# A minibinder against a putative bacterial acyltransferase

The target was a putative acyltransferase from bacteria.

Target sequence: MPDGWTLKAFHEFSLDELYSVLQARSRVFVVEQDCAYLDLDDADQQALHLCYWEHNQLLGYLRILPAGATFDECSIGRVLTSETARARGLGKQIMQRAIDECRKRFPKQRLRIGAQNYLRAFYASLGFVADSDVYDEDGIPHVEMVLQL

Starting binder sequence: MKRESRHKLRRYIYFGLTVLSFYGEELRDFHDRLSELYNIVVSDDFNLEIFREMKEELKEILEDAKKLPDEYIPFKNFMKELFEIYKELLKEQ

A model of the two together, with the target as the first chain:
Amino acid sequence: MPDGWTLKAFHEFSLDELYSVLQARSRVFVVEQDCAYLDLDDADQQALHLCYWEHNQLLGYLRILPAGATFDECSIGRVLTSETARARGLGKQIMQRAIDECRKRFPKQRLRIGAQNYLRAFYASLGFVADSDVYDEDGIPHVEMVLQL
Amino acid sequence: MKRESRHKLRRYIYFGLTVLSFYGEELRDFHDRLSELYNIVVSDDFNLEIFREMKEELKEILEDAKKLPDEYIPFKNFMKELFEIYKELLKEQ
């Protein structure tokens, strides 16, 4: 795979790309976060998958979902960076790219995320505004936030 | 150490690493220090004595984070919360 950014629909993945994405999500969300849940939730088939690759390694990832898939609005989820890529600002870069893509594809819609509350100020700096009270999800404070596209 | 307390500590340190993923090399030292603590907590050798010994390092990380410019408020606030959680977990043992 070439180094850099890719944006693919589910059916556009090679098997190796899909495996790398699912492996990274399992490592981060199930193993590293110590949270047993079914990460493959049938939303991936309708998502656009934004990836950042270096030397055939997935370093950053998220999925973009259309309205009605997980929220009434379009959304972004499964945001991760690899352990080896942390402290490189990749989380900000991937979120900015995803928002830009959402503006192109879903103009004049609202973009909704379920944000970890400790990232609230960061997401606010990207234009998100809180749209719920803080709630517990799997022992982690969360807040829903929205961005007007 | 109580199993529930260990799991909460592990998760909150990991969330610190997640917050840091939105910042660059200027916070590398914080990333490396929290990564080391995470590895200690998930180690098979982790116990109450090691847990108590973490206090000094967590306090040092917090004091260093307080010196960061205000653009890092999300991380500064996170470190305050992590240390408060650590102290509460310590009282529960």
């Amino acid at each position: 795979m070439p180094d850099g950014w890719t944006l693919k629909a589910f059916h556009e993945f090679s098997l190796d790309e899909l495996y790398s994405v699912l492996q990274a999500r399992s490592r981060v969300f199930v193993v590293e976060q110590d949270c047993a849940y079914l990460d493959l939730d049938d939303a991936d088939q309708q998502a656009l998958h934004l990836c950042y690759w270096e030397h055939n390694q997935l370093l950053g990832y998220l999925r973009i979902l259309p309205a009605g898939a997980t929220f009434d609005e379009c959304s972004i989820g499964r945001v991760l960076t690899s352990e080896t890529a942390r402290a490189r600002g990749l989380g900000k870069q991937i979120m900015q790219r995803a928002i830009d893509e959402c503006r192109k594809r879903f103009p004049k819609q609202r973009l909704r995320i379920g944000a970890q509350n400790y990232l609230r100020a960061f997401y606010a700096s990207l234009g998100f505004v809180a749209d719920s009270d803080v709630y517990d999800e799997d022992g982690i404070p969360h807040v829903e936030m929205v961005l007007q596209l | 150490m109580k199993r529930e307390s260990r799991h909460k500590l592990r998760r909150y340190i990991y969330f610190g690493l997640t917050v840091l993923s939105f910042y660059g090399e200027e916070l590398r030292d914080f990333h490396d220090r929290l990564s080391e603590l995470y590895n200690i907590v998930v180690s098979d050798d982790f116990n109450l004595e090691i847990f108590r010994e973490m206090k000094e390092e967590l306090k040092e990380i917090l004091e260093d984070a307080k010196k960061l410019p205000d653009e890092y408020i999300p991380f500064k606030n996170f470190m305050k919360e992590l240390f408060e959680i650590y102290k509460e977990l310590l009282k529960e043992q």

Nothing here was measured in a laboratory: all structures and binding effects are computational predictions.

## The binder's loop at position 24

The first step was p.Gly24Trp, and its predicted effect was negative. Gly24, in the loop after the binder's first helix, had only grazed target Ala87, Arg88 and Gly89. Tryptophan leaned on Ala87 and hydrogen-bonded to its backbone, but despite some gains elsewhere, the backbone bonds from binder Ser21 to target Gly91 and from binder Tyr23 to target Gly89 disappeared. Making room for a side chain may have disturbed that pairing. The starting design remained the parent, meaning the best design so far and the basis for the next step.

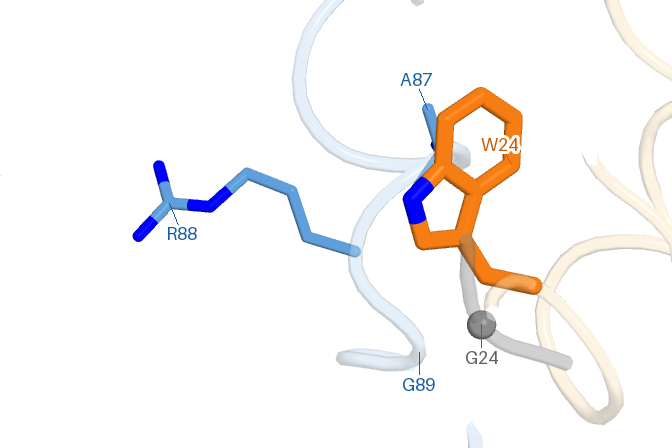
The p.Gly24Trp site, with the old residue in gray, the new side chain in orange, and target Ala87, Arg88 and Gly89 in blue. Each close-up shows one of several predicted models, with close polar atoms joined by dashes; only those that persist from model to model count as bonds in the text.

With p.Gly24Leu at the same position, the design was expected to be a far weaker binder. It could not be placed reliably on the target, leaving no new contacts to interpret. The loop may depend on glycine's small size or its unusual backbone freedom.

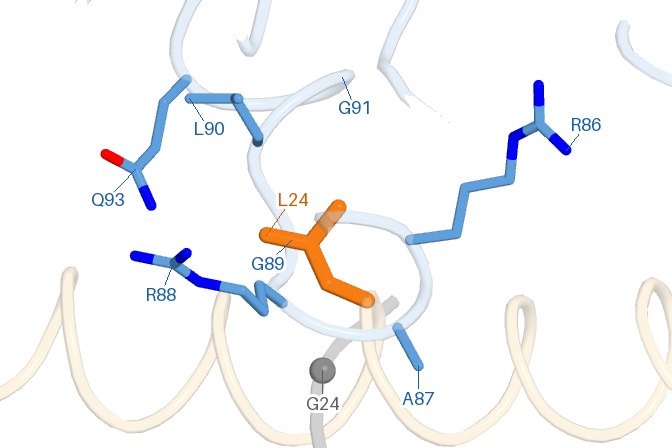
The p.Gly24Leu variant laid onto the parent's pose, beside target Arg86 through Gly91 and Gln93.

## Side chains along the binder's helices

Next came p.Lys8Arg in the first helix, which was predicted to be harmless. Neither lysine nor arginine made a lasting contact with the target, and the positive charge was preserved. As with any neutral step, the parent stayed as it was.

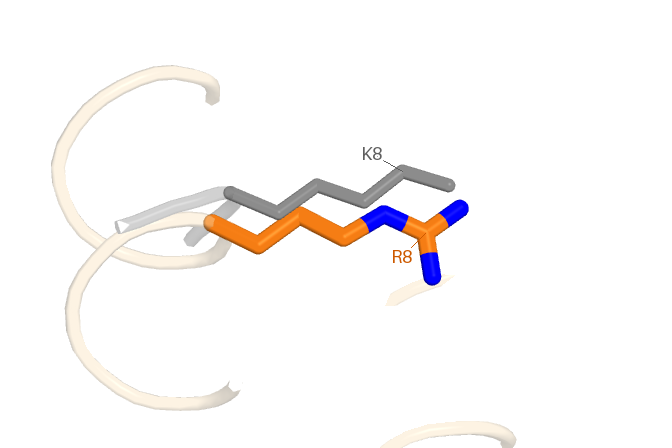
The p.Lys8Arg site, with no target residue near enough to draw.

In the fourth helix, p.Glu81Leu had essentially no predicted effect. Glutamate had rested against target Tyr118, whereas leucine found no steady partner; elsewhere, binder Ser21 picked up a contact with target Arg86. The glutamate's contact seemed to contribute little.

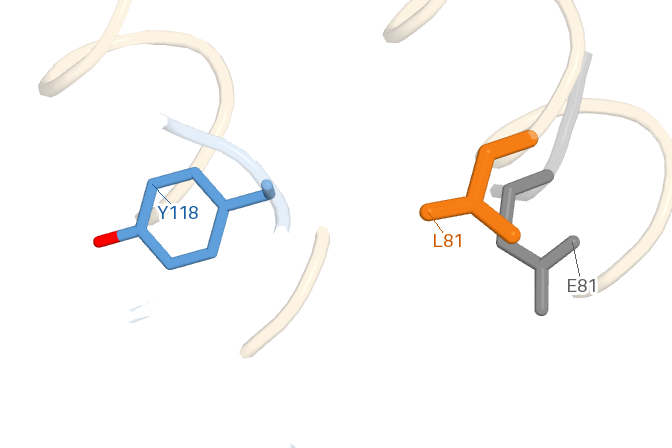
A close view of p.Glu81Leu and target Tyr118.

The second-helix change p.Arg28Ile left predicted binding about the same. Arginine had skimmed target Arg86, Ala87 and Arg88, and isoleucine settled against Ala87. Among other shifts, however, binder His31 lost its own contact with Ala87, so the gains and losses may have cancelled.

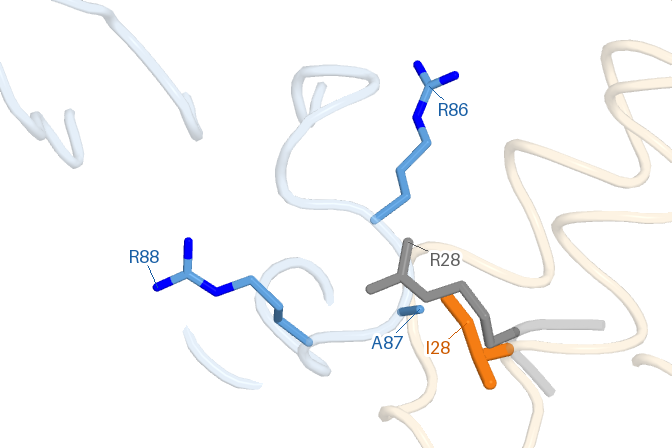
The change p.Arg28Ile beside target Arg86, Ala87 and Arg88.

Near the end of the first helix, p.Ser21Arg was predicted to be neither helpful nor harmful. Serine had touched target Thr81 and shared a backbone hydrogen bond with target Gly91. Arginine exchanged these for a salt bridge with target Glu83. Meanwhile, target Arg86 lost its contacts with binder Tyr14 and lay close to the like charge of binder Arg28, which plausibly offset the new attraction.

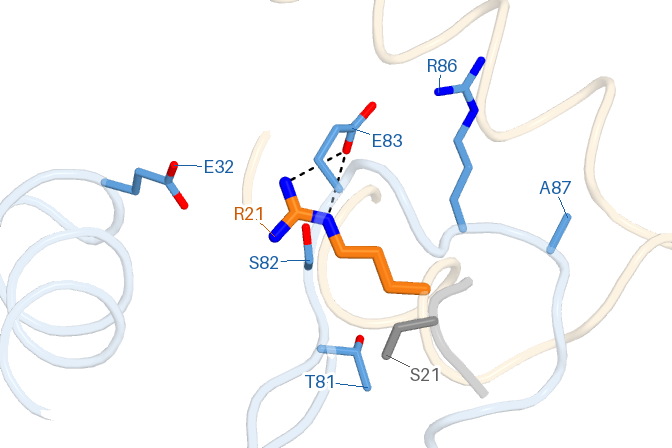
The p.Ser21Arg site with target residues including Thr81, Glu83 and Arg86.

## The first helix and the loop beyond it

For p.Tyr14Phe, in the middle of the first helix, the predicted effect was positive. Tyrosine had nestled among target Val28, Glu32, Gln33 and Arg86, hydrogen-bonding to Glu32 and Arg86. Phenylalanine kept the same neighbours without those bonds. The ring was probably what mattered: a partly buried hydroxyl must shed water, and its new hydrogen bonds do not always repay that cost. This variant became the parent.

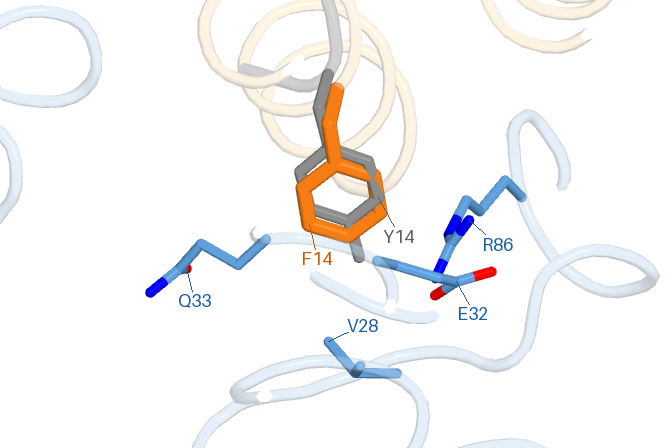
The change p.Tyr14Phe among target Val28, Glu32, Gln33 and Arg86.

On the same helix, p.Tyr12Leu made no appreciable difference to predicted binding. Leucine lay against target Tyr118, as tyrosine had, suggesting that a nonpolar side chain could serve here without being aromatic.

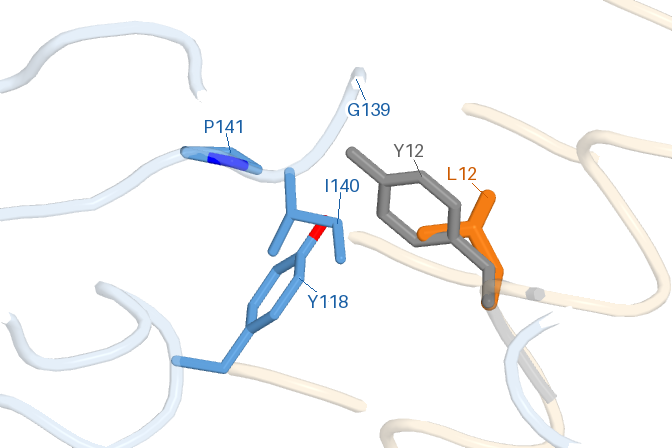
The p.Tyr12Leu site near target Tyr118, Gly139, Ile140 and Pro141.

The following step, p.Ser21Thr, was predicted to be harmless. Threonine preserved the backbone bond to target Gly91 and added a hydrogen bond to target Thr81, while giving up serine's contact with target Arg86. As with arginine at this position, a new polar interaction brought no net benefit.

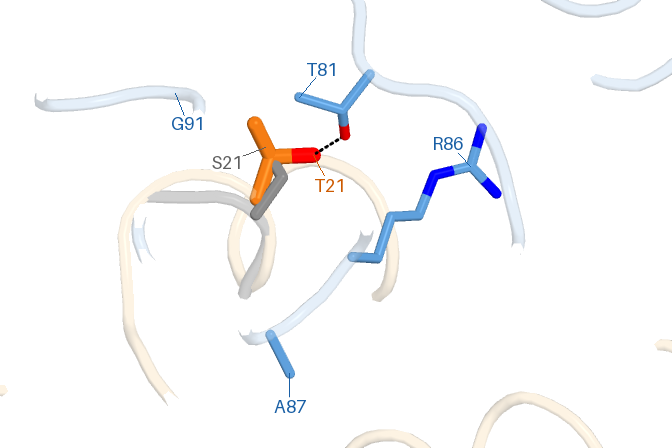
A close view of p.Ser21Thr with target Thr81, Arg86, Ala87 and Gly91.

Back in the binder's loop, p.Gly24Val was predicted to be very harmful. Where glycine had sat lightly against target Ala87 through Gly89, valine yielded no trustworthy bound arrangement. Tryptophan, leucine and valine had now all fared worse, consistent with a need for glycine's compactness or flexibility. Why the largest did the least damage was unclear, though its bond to Ala87 may have compensated in part.

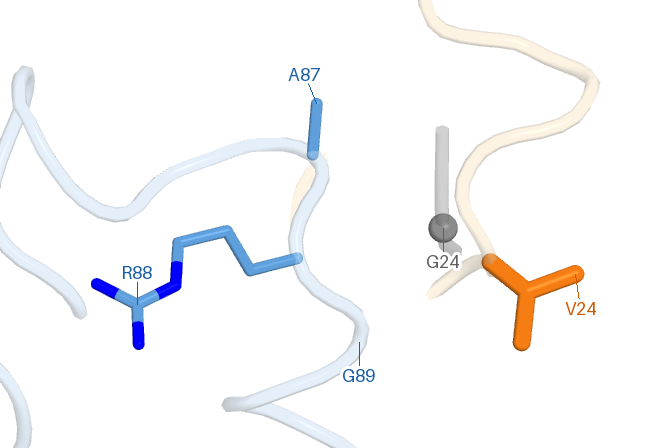
The change p.Gly24Val alongside target Ala87, Arg88 and Gly89.

## Around target Glu32, Tyr118 and the Ala87 loop

One step combined p.Tyr38Gly in the second helix with p.Glu81Asp in the fourth, giving a design expected to be a weaker binder. Glycine lost the tyrosine's hydrogen bond to the backbone of target Glu32, and binder Phe14 lost contact with target Arg86. Aspartate stayed against target Tyr118 and added a hydrogen bond to it. Removing the tyrosine and putting a flexible glycine in a helix was a plausible cause, but neither change was tested alone.

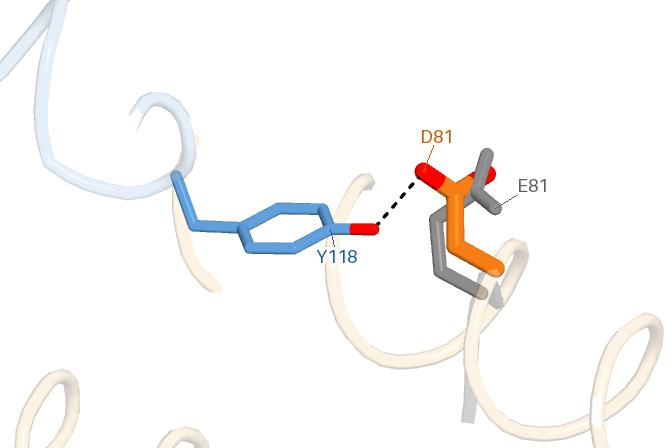
The p.Glu81Asp member of the pair, with target Tyr118.

The predicted effect of p.Tyr23Met, in the binder's loop, was neutral. Tyrosine had formed backbone-to-backbone hydrogen bonds with target Arg88 and Gly89. Methionine retained the one to Gly89, while binder Phe15 slipped away from target Gln33. A position that binds through its main chain may care little which side chain it carries.

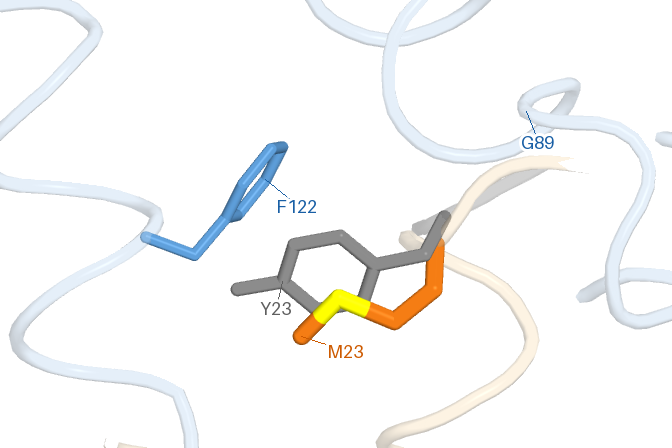
The p.Tyr23Met site with target Gly89 and Phe122.

Further along that loop, p.Glu25Ser gave a design expected to bind about as well as the parent. The backbone bond to target Ala87 survived, so the glutamate's charge appeared dispensable. Binder Phe78 lost contact with target Tyr118 at no evident cost.

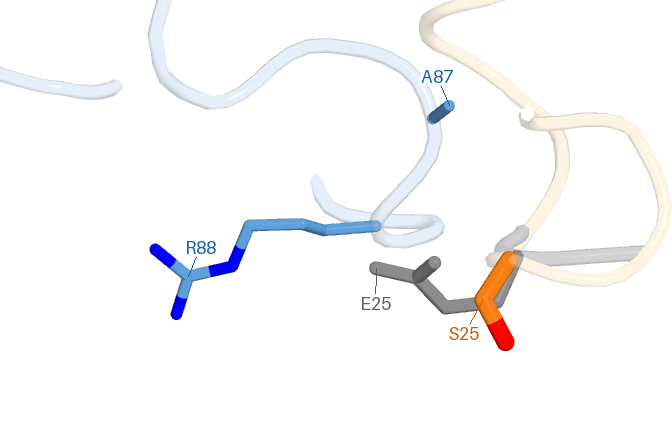
The change p.Glu25Ser next to target Ala87 and Arg88.

In the first helix, p.Phe14Glu had a strongly negative predicted effect, and no dependable model of the complex emerged. Phenylalanine had filled the space between target Val28, Glu32, Gln33 and Arg86. Glutamate lacks the broad ring shared by phenylalanine and tyrosine, and it would presumably have placed a negative charge near Glu32, a cost that Arg86 might not offset.

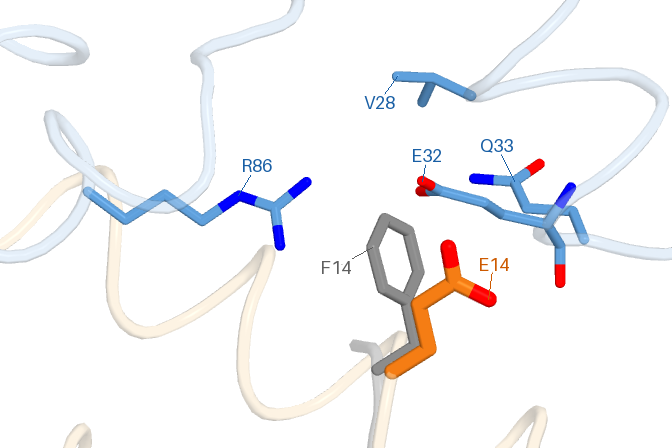
A close view of p.Phe14Glu with target Val28, Glu32, Gln33 and Arg86.

## Where the first and fourth helices meet the target

With p.Pro74Asp in the fourth helix, the design was expected to be a much stronger binder. Proline had simply rested on target Ala121 and Phe122. Aspartate touched target Tyr118, Leu119 and Ala121 and hydrogen-bonded to the backbone of Ala121 and Phe122. Elsewhere, binder Thr18 gained a bond to target Gln116, and binder Tyr23 lost its bond to target Arg88.

Ala121 and Phe122 lie near the start of a target helix, where backbone NH groups often lack partners and negative charge is welcome. The carboxylate probably capped that helix, which proline's side chain cannot do. This design, carrying Phe14 and Asp74, became the parent.

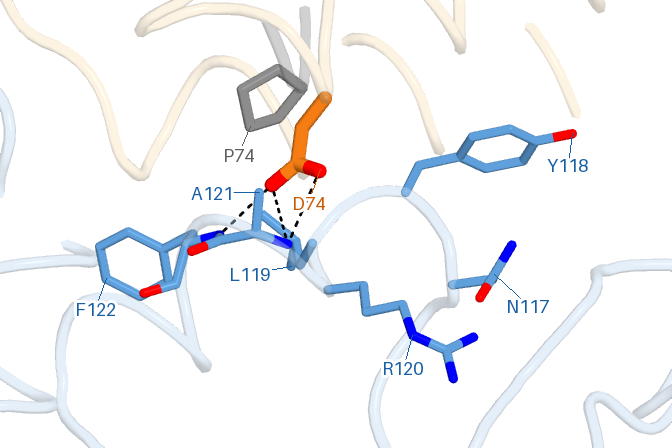
The change p.Pro74Asp beside target Asn117 through Phe122.

The next step paired p.Phe15Thr in the first helix with p.Tyr23Met in the loop, and together they were predicted to be helpful. Phenylalanine had touched target Gln33, Gln116 and Ile140; the smaller threonine kept Ile140 and met target Tyr118. Methionine maintained the backbone bond to target Gly89. Binder Arg11 and Phe22 gained contacts with target Asp34 and Val79, respectively, although hydrogen bonds to target Gln116 and Arg86 were lost.

Less bulk at position 15 may have let the helix seat better. Still, p.Tyr23Met had been tested alone only on an earlier parent, so the credit belonged to the pair. Both changes were carried forward.

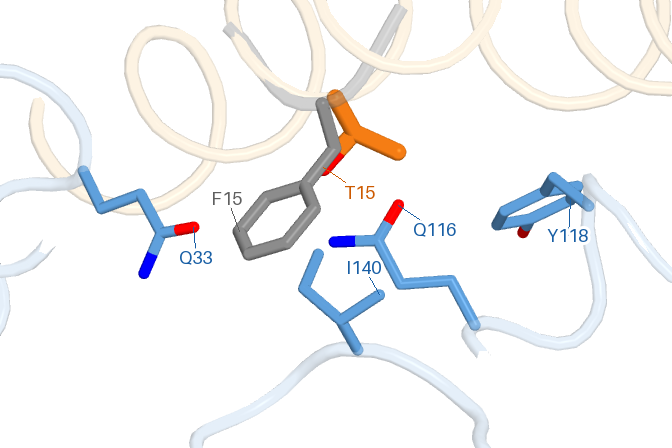
The p.Phe15Thr site with target Gln33, Gln116, Tyr118 and Ile140.

Combining p.Arg10Asp in the first helix with p.Asp74Ser in the fourth was predicted to be severely harmful. Arg10 had formed a salt bridge with target Asp34 and a hydrogen bond to the backbone of target Val31. Aspartate, shorter and opposite in charge, held neither. Serine at position 74 bonded to the backbone of target Tyr118 but gave up the bonds to target Ala121 and Phe122. Both sites lost what looked like polar anchors, and their shares of the damage could not be separated.

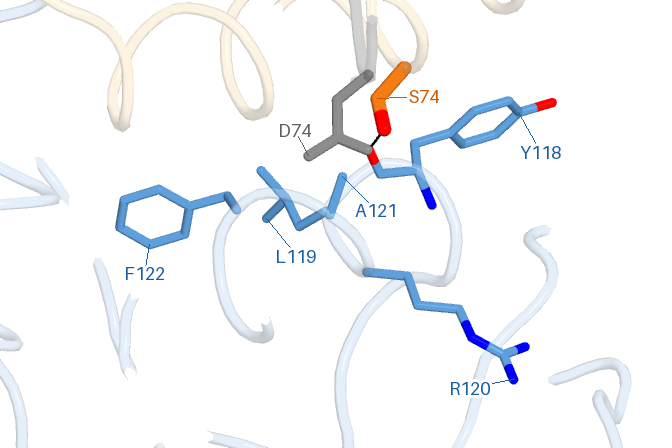
The p.Asp74Ser member of the pair, beside target Tyr118 through Phe122.

For p.Leu17Tyr in the first helix together with p.Phe78Ser in the fourth, the predicted effect was large and negative. Leucine had only brushed target Arg86, whereas tyrosine pressed against it and hydrogen-bonded to target Glu83. Serine, like phenylalanine, touched target Tyr118. However, binder Arg11 lost close packing with target Asp34 and Asp138, as did binder Thr15 with target Ile140. The tyrosine may have shifted the first helix, or losing phenylalanine may have loosened the binder's fold; the contacts did not settle which. The parent was retained.

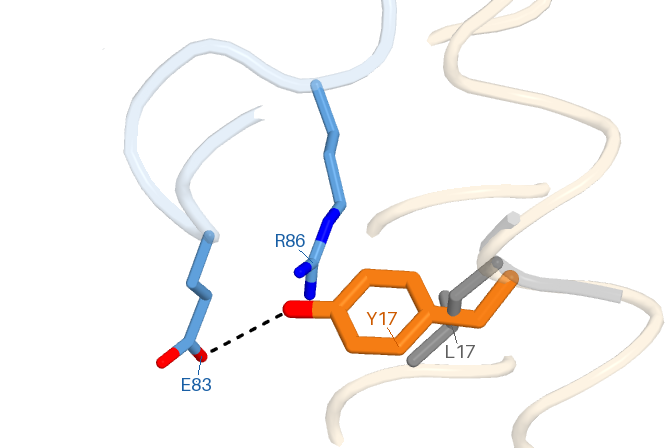
The change p.Leu17Tyr with target Glu83 and Arg86.

## The interface as a whole

The best design carried p.Tyr14Phe, p.Phe15Thr, p.Tyr23Met and p.Pro74Asp, and it was expected to be a far stronger binder than the starting design.

Final binder sequence: MKRESRHKLRRYIFTGLTVLSFMGEELRDFHDRLSELYNIVVSDDFNLEIFREMKEELKEILEDAKKLPDEYIDFKNFMKELFEIYKELLKEQ

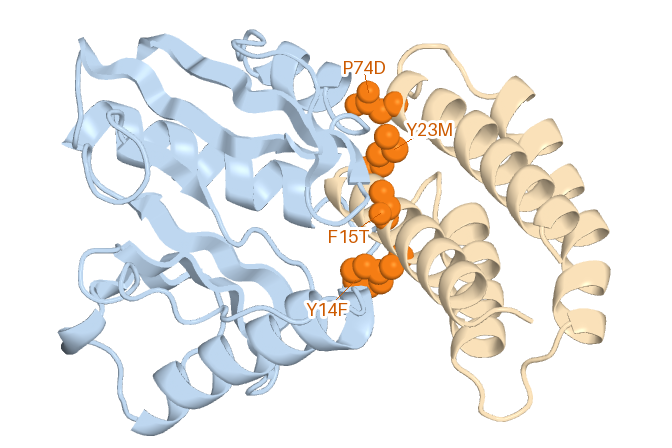
The whole final complex, with the target in pale blue, the binder in pale orange, and side chains that differ from the start as orange spheres.

The predictions favored a binder that laid its first helix along the target, with an aromatic ring at position 14, preferably phenylalanine, among target Val28, Glu32, Gln33 and Arg86. The largest gain came from aspartate at binder position 74, facing the backbone of target Ala121 and Phe122. Threonine at 15 was favored in company with methionine at 23. Binder Arg10, opposite target Asp34, also looked worth keeping, as did binder Leu17, Tyr38 and Phe78, although each was replaced only as part of a pair.

Along target Ala87 through Gly91, the predictions favored backbone pairing with glycine at binder position 24, while tolerating the side chains tried at 21, 23 and 25. They argued against bulky or branched residues at 24, against negative charge at 14, and against assuming that an extra hydrogen bond or salt bridge will help when it displaces existing contacts.